Student: The binder covers a mostly helical surface of a winged helix-turn-helix transcriptional regulator from Actinomycetes, reaching onto nearby strands and loops.

Target: MTDLTPEPAAVPDLDLPTEAQVVVAVTTLALLADPTRLRVLWLLARGDREVSALSALTGASASATSQHLAKLRLAGLVSMRKDGRSHVYSARGAHVRALVDEALYYADHRVSGEPDHQ

Starting minibinder, 87 residues: DRASSAEEEVNIAIALAAFLSSDDNDNEAFLEQLAQALDLVKQKGLSAEELRIVKRQLRELASEFSDDPEIRRRFLRVIRKAFRKYQ

Here is the predicted structure of the unmutated complex.
């Protein structure tokens, strides 16, 4: 029978993630687990864009795109600035790009990896 | 009106985690879920400054949320109700 009680803090070679780290990581992964949000983040990692451009490039409606951006911004994955009357969105830092790129690199390897057994 | 700290941003994300992880919806359902989430935010122990940051971010988002002026007004109403004096 497996004891679900956490191990004592005196296990010096293990640095378990904190509860806050786990909640943030799980929330971030949940946001990436949507095809449109994944595409939005990929596009923003490669250039700042307005809602209309993101809507056109992803094929999502303006409404869905705005909802995705609202959640991404509140989660701290994107930022927004005003440029005249426009609102311009950016990916929030190099770690967001790295996270999205690694997920897609893994997927590409699985889908179209080296054909060494064809 | 100062730049938010990383700690403040993390606390906001944690307080809103259930809303952020919720299913995608039409605009009406999105605004209702947001209203429900904001009602709970003060109960989750966010500081006055963290609440101000959330309010500012939401007001900026509302201006680009929809081409439909009625939907934008509904968004602003959700914000005003959530950040009105608690009584």
């Amino acid at each position: 029978m497996t004891d679900l009680t956490p191990e004592p803090a005196a296990v010096p070679d293990l640095d378990l993630p904190t509860e806050a780290q786990v909640v943030v990581a799980v929330t971030t992964l949940a946001l990436l687990a949507d095809p449109t949000r994944l595409r939005v983040l990929w596009l923003l990692a490669r250039g700042d864009r307005e809602v209309s451009a993101l809507s056109a490039l992803t094929g999502a409606s303006a409404s869905a795109t705005s909802q995705h951006l609202a959640k991404l911004r509140l989660a701290g994955l994107v930022s927004m600035r005003k440029d005249g009357r426009s609102h311009v969105y950016s990916a929030r830092g190099a770690h967001v790009r790295a996270l999205v790129d690694e997920a897609l690199y893994y997927a590409d390897h699985r889908v179209s990896g080296e054909p060494d057994h064809q | 009106d100062r730049a938010s700290s990383a700690e403040e941003e993390v606390n906001i994300a944690i307080a809103l985690a259930a809303f952020l992880s919720s299913d995608d919806n039409d605009n009406e359902a999105f605004l209702e879920q947001l209203a429900q989430a904001l009602d709970l935010v003060k109960q989750k122990g966010l500081s006055a400054e963290e609440l101000r940051i959330v309010k500012r971010q939401l007001r900026e988002l509302a201006s680009e949320f929809s081409d439909d002026p009625e939907i934008r007004r509904r968004f602003l109403r959700v914000i005003r109700k959530a950040f009105r004096k608690y009584q």

How do they meet?

Tutor: The binder's first helix lies across target residues A20 to T27 and K71 to A75. The following loop and second helix meet target R37, S63, Q67 and K71, and the third helix extends toward the strand residues V51, M80 and H87. All structures and binding effects here are computed estimates, untested by experiment.

Student: Each round edits the running best. Say whether binder F65→Y raises predicted binding.

Tutor: It doesn't; it lowers it sharply. F65, in the third helix, rests against target S66 and Q67, with a backbone hydrogen bond to that serine. The variant has no reliable pose, perhaps because the added hydroxyl lacks room or a partner.

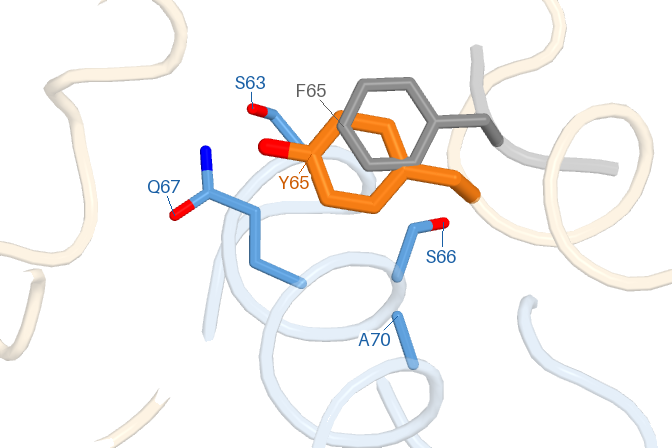
F65→Y overlaid on the earlier pose near target S66 and Q67, with the old side chain gray, the new one orange and target residues blue. These views use one predicted model apiece and draw its polar contacts as dashes; only those that persist from model to model count as bonds in the text.

Student: Give a verdict on L20→I with E60→K: tighter, looser or the same?

Tutor: Far looser, by prediction, with no dependable placement. Binder L20, in the first helix, nestles among target T27, K71, L74 and A75, while E60, in the third, forms a salt bridge with target R73. Isoleucine branches nearer the backbone and lysine reverses the charge, so either could be responsible.

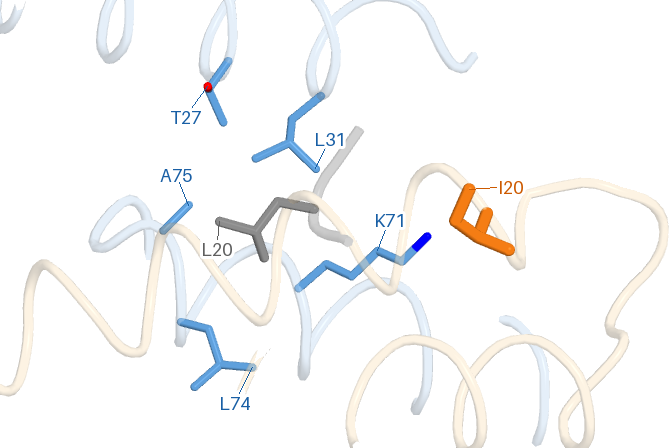
L20→I overlaid on the earlier pose, with target T27, K71, L74 and A75.

Student: My colleague thinks E9→T with L20→N binds more poorly than the running best. Is that true?

Tutor: Yes, much more poorly in the prediction, and its position is uncertain. Threonine cannot keep the salt bridge from binder E9, in the first helix, to target R92. Asparagine brings a polar amide to leucine's largely nonpolar site. Their effects can't be separated.

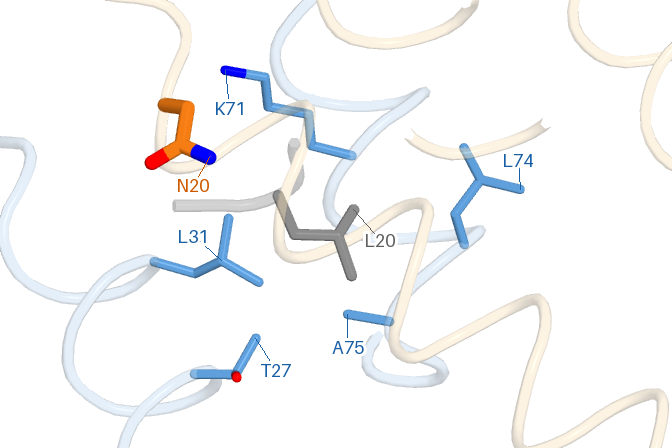
L20→N overlaid on the earlier pose, with target T27, K71, L74 and A75.

Student: Does binder S63→T raise predicted binding?

Tutor: No, it falls steeply, and no convincing complex forms. This third-helix serine only grazes target H87, so the contacts don't explain the loss.

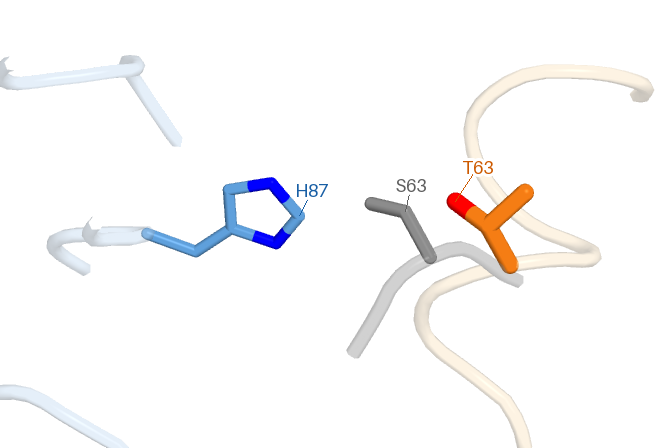
Binder S63→T beside target H87.

Student: Tighter, looser or the same for S22→N?

Tutor: Much looser, as modeled, without a trustworthy pose. Binder S22, in the loop, hydrogen-bonds to target K71 through both backbone and side chain. The longer asparagine may not reproduce that geometry.

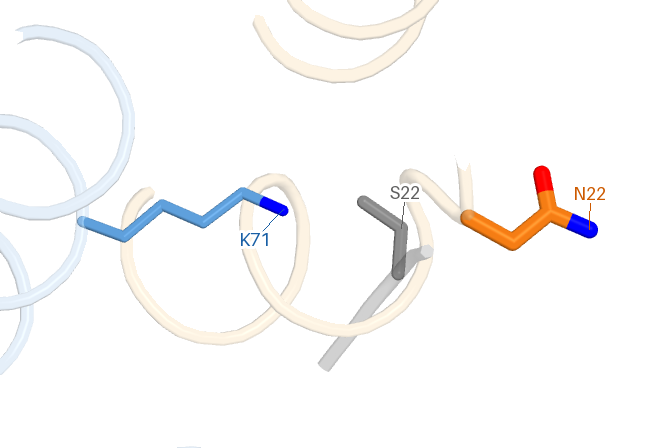
S22→N overlaid on the earlier pose, with target K71.

Student: Is my colleague right that E9→Q weakens binding?

Tutor: Yes, the predicted loss is large, and the binder finds no settled position. Glutamine keeps glutamate's length but drops its charge, which suggests that the salt bridge to target R92 matters.

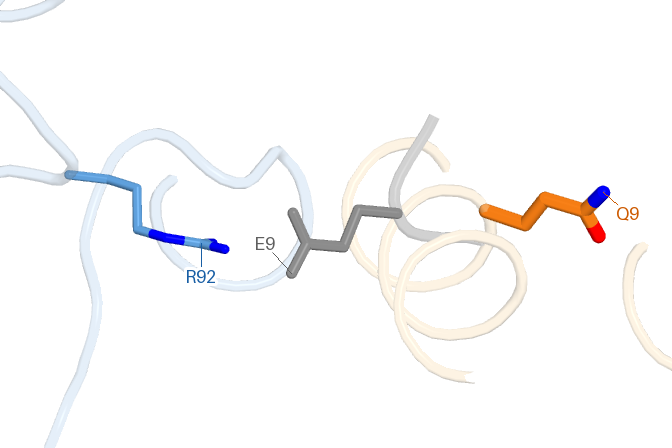
E9→Q overlaid on the earlier pose, with target R92.

Student: Say whether F30→Y with E64→G raises binding.

Tutor: It doesn't; predicted binding drops heavily, leaving the pose unresolved. Binder F30, in the second helix, leans on target Q67 and K71. Binder E64, in the third, touches target V51 and hydrogen-bonds to H87 and, through its backbone, S66. Tyrosine adds a hydroxyl, while glycine removes a side chain and may loosen the helix. Neither is tested alone.

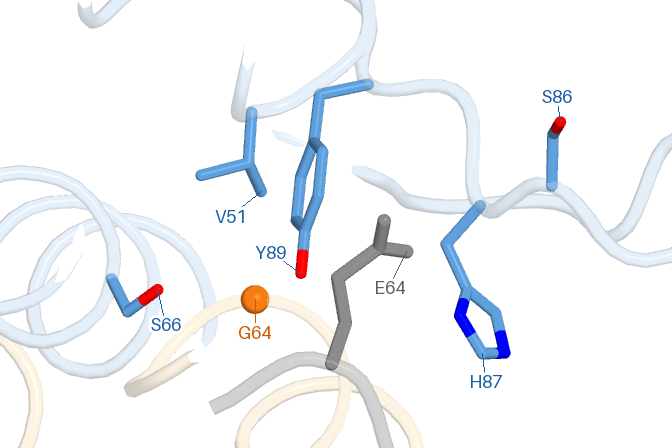
E64→G overlaid on the earlier pose, with target V51, S66 and H87.

Student: Your verdict on A17→I with F30→W?

Tutor: Far looser in the model, with no credible docking. Binder A17, in the first helix, just brushes target V23 and T27. Both replacements are bulkier, so crowding is plausible there or where F30 meets target Q67 and K71.

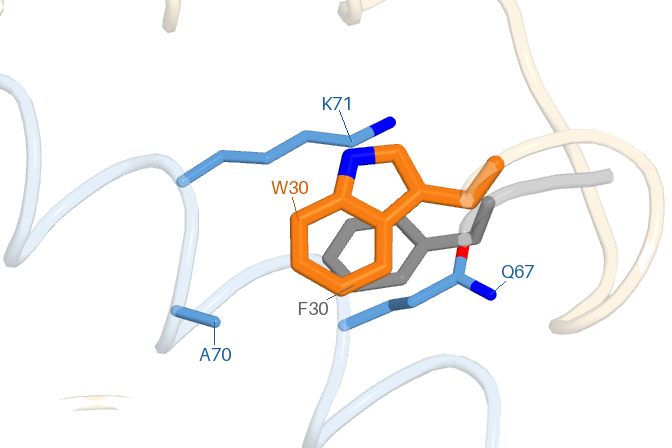
F30→W near target Q67, A70 and K71.

Student: My colleague expects A17→I with N27→P to bind more poorly too. Does it?

Tutor: Yes, by a wide predicted margin, and its placement is unreliable. Binder N27, in the second helix, hydrogen-bonds to target S63 and Q67, which proline's side chain cannot do. The isoleucine at 17 remains a suspect as well.

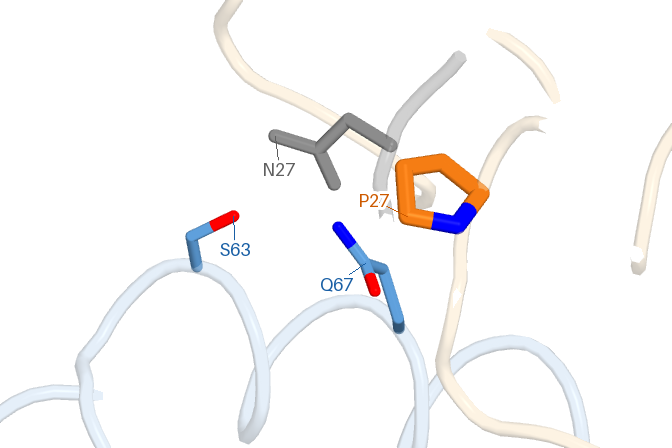
N27→P near target S63 and Q67.

Student: Do E9→F and L61→G together raise binding?

Tutor: They don't; computed binding is far lower, with no clear pose. Phenylalanine cannot form a salt bridge with target R92, and glycine removes the third-helix side chain that lies against target A70 and R73. Either loss might suffice.

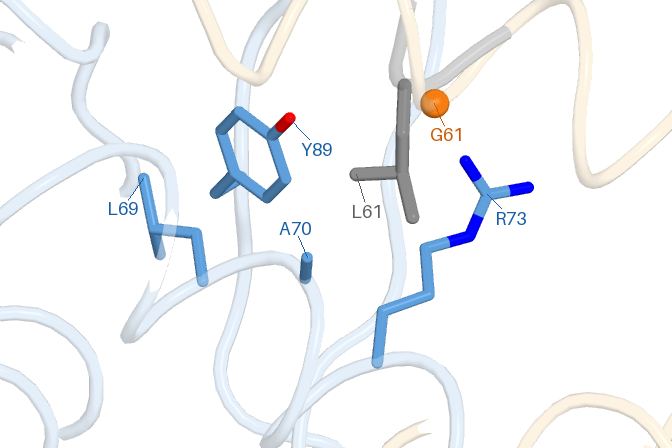
L61→G overlaid on the earlier pose, with target L69, A70, R73 and Y89.

Student: Give a verdict on E60→Q.

Tutor: About the same predicted binding, so the edit isn't kept. Binder residue 60 trades its salt bridge with target R73 for a hydrogen bond and loses contact with target M80. Binder E64 now pairs with R73, giving up its backbone bond to target S66, and binder L61 reaches target L74. These shifts may compensate.

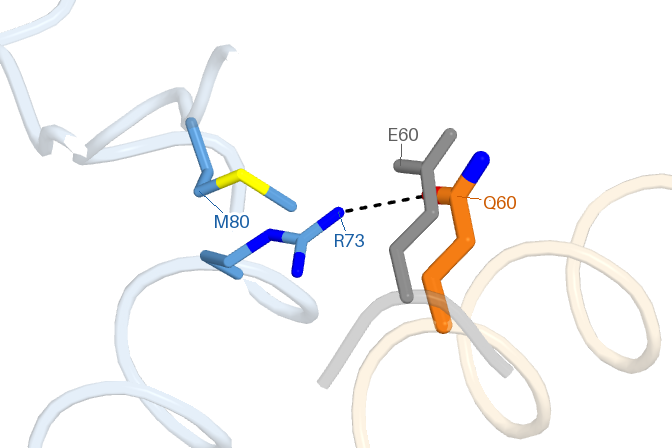
E60→Q beside target R73 and M80.

Student: Is it true, as my colleague thinks, that E64→D binds more poorly?

Tutor: No, it is predicted to bind more strongly and becomes the running best. Aspartate keeps the charge and the hydrogen bond to target H87, and lies against that histidine, while the contacts with target V51 and S66 drop away. The shorter side chain may fit more comfortably, though the contacts alone don't explain the gain.

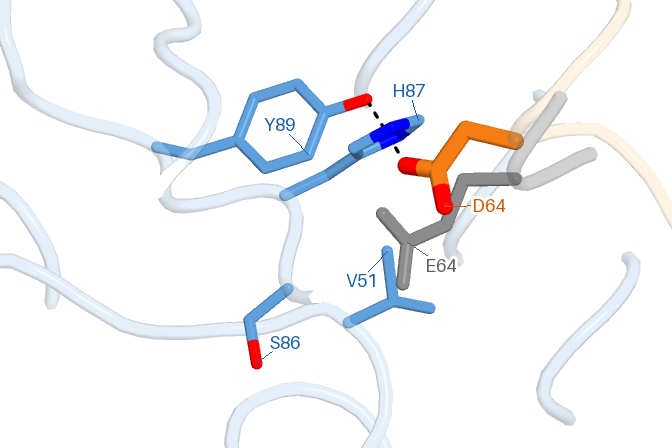
E64→D near target V51, H87 and Y89.

Student: Say whether D64→S now raises binding.

Tutor: It doesn't; predicted binding is roughly flat, and D64 stays. Serine leaves target H87, instead touching target A70 and hydrogen-bonding to R73 and, through its backbone, S66. Apparently a short polar residue can serve here without a charge.

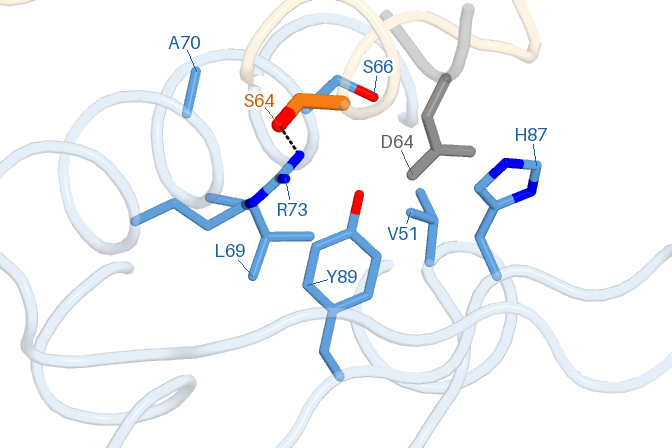
D64→S among target S66, A70, R73 and H87.

Student: Tighter, looser or the same for A17→T with F30→T?

Tutor: Much looser, by prediction, with no stable placement. Threonine adds a branch beside target V23 and T27, and replaces the ring against target Q67 and K71 with something much smaller. The blame can't be divided.

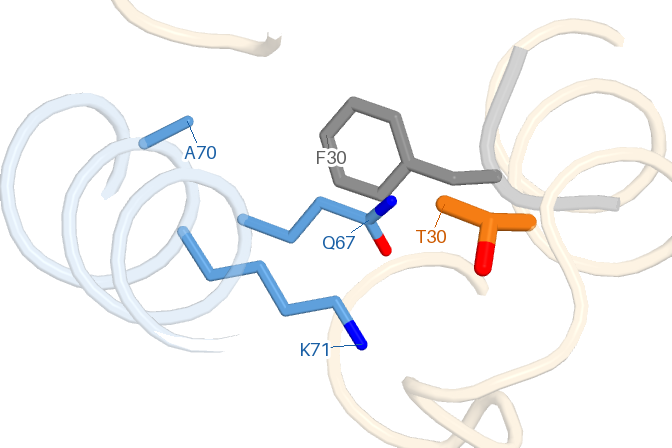
F30→T near target Q67, A70 and K71.

Student: My colleague suspects that D26→Y with F30→H weakens binding. Is that so?

Tutor: Yes, greatly, in a prediction that leaves the pose in doubt. Binder D26, in the loop, only skims target Q67, but tyrosine adds bulk and removes a charge. Histidine offers target Q67 and K71 a smaller, more polar ring than F30. Either change could hurt.

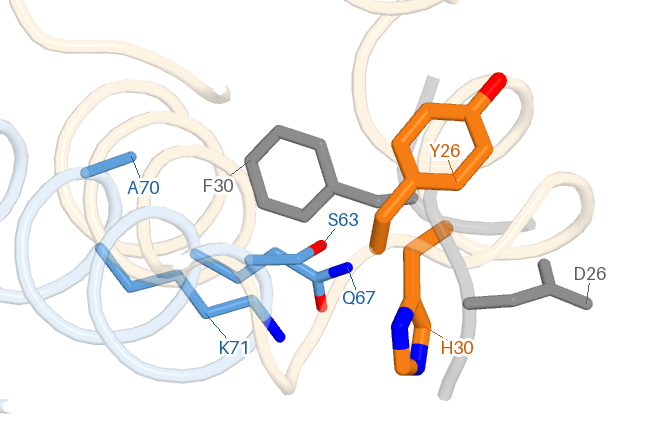
F30→H and D26→Y overlaid on the earlier pose, with target S63, Q67 and K71.

Student: Does binder S66→P raise binding?

Tutor: No, it lowers predicted binding. This loop serine has no persistent target contact, and proline only grazes target S66 and H87. Nearby, binder E60 and S63 gain backbone bonds to target R73 and H87, and binder D64 meets target A70. However, the salt bridges from binder E9 to target R92 and binder D24 to target K71 disappear, as does binder I14's contact with target V24. A stiffer loop may shift the whole binder.

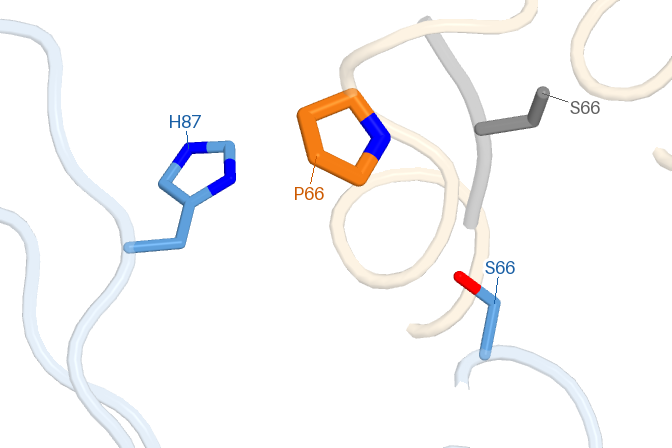
Binder S66→P near target S66 and H87, with the old binder overlaid on the new pose.

Student: Your verdict on L20→F?

Tutor: Far looser, as computed, with no believable pose. Phenylalanine is hydrophobic like leucine, so the site among target T27, K71, L74 and A75 probably demands a particular shape too.

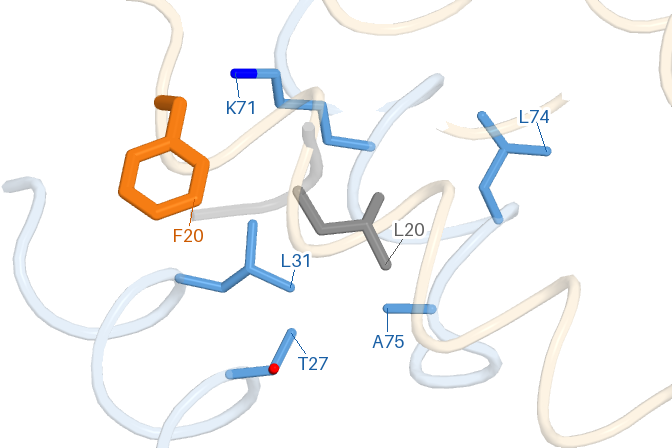
L20→F overlaid on the earlier pose, with target T27, K71, L74 and A75.

Student: Is my colleague right that E9→L binds more poorly?

Tutor: Yes, far more poorly by prediction, and its placement is uncertain. Like every replacement tried here, leucine lacks a negative charge to pair with target R92.

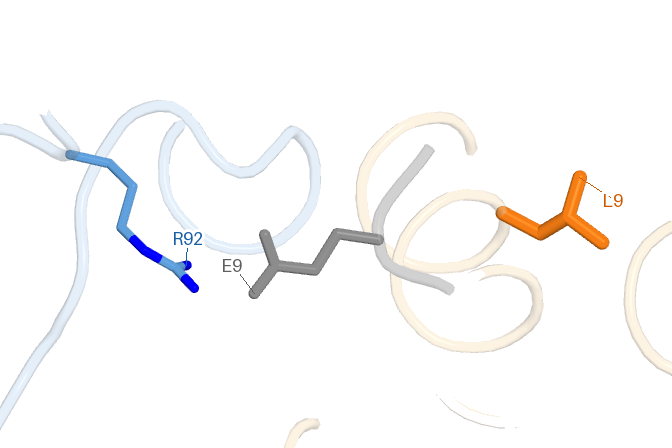
E9→L overlaid on the earlier pose, with target R92.

Student: Say whether A13→T with L61→M raises binding.

Tutor: It does in the prediction, and both edits are kept. Binder A13, in the first helix, only brushes target L74 and A75, whereas threonine touches target T27 and hydrogen-bonds to the backbone of A75. The longer, flexible methionine keeps target A70 and R73, leaves L74 and reaches L69 and Y89. Binder Q57 also engages target R73, although binder R56 brings a like charge near it and F30 loses target K71. Neither edit can be credited alone.

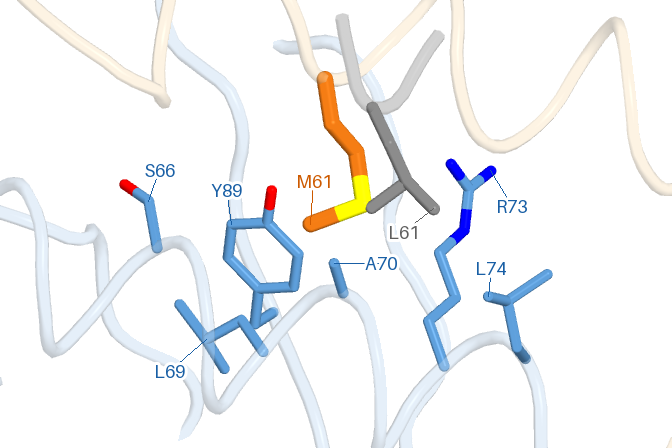
L61→M among target L69, A70, R73 and Y89.

Student: Which design is best overall?

Tutor: The one carrying E64→D, A13→T and L61→M. It has a confidently modeled interface and far better predicted binding than the start.

Final binder: DRASSAEEEVNITIALAAFLSSDDNDNEAFLEQLAQALDLVKQKGLSAEELRIVKRQLREMASDFSDDPEIRRRFLRVIRKAFRKYQ

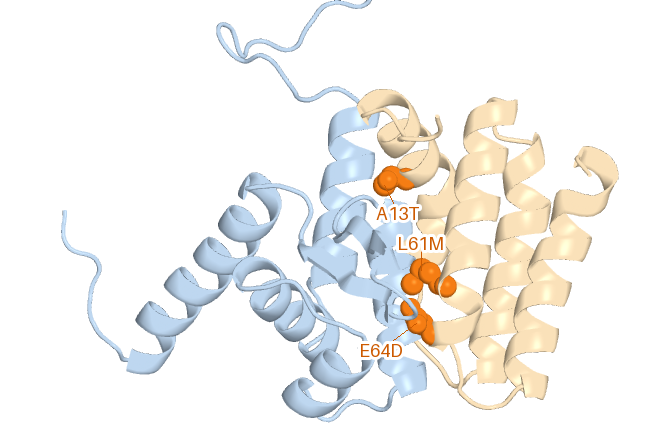
The final complex, with the target pale blue, the binder pale orange and side chains changed from the start as orange spheres.

Student: What does this target want from a binder?

Tutor: The predictions favor hydrophobic side chains of the right shape: binder I14, L16, F19 and L20 along the target's helices, with F65 against target Q67. Binder F30 and N27 also meet Q67 and seem worth keeping, though they were only changed alongside other edits.

Among polar contacts, they favor glutamate at binder 9 for target R92, serine at 22 for target K71, and a short polar residue, aspartate or serine, at 64. Binder 60 accepts glutamate or glutamine facing target R73. Threonine at 13 and methionine at 61 are favored as a pair.

They argue against removing the charge at binder 9, enlarging residues 20, 22, 63 or 65, and placing proline at 66.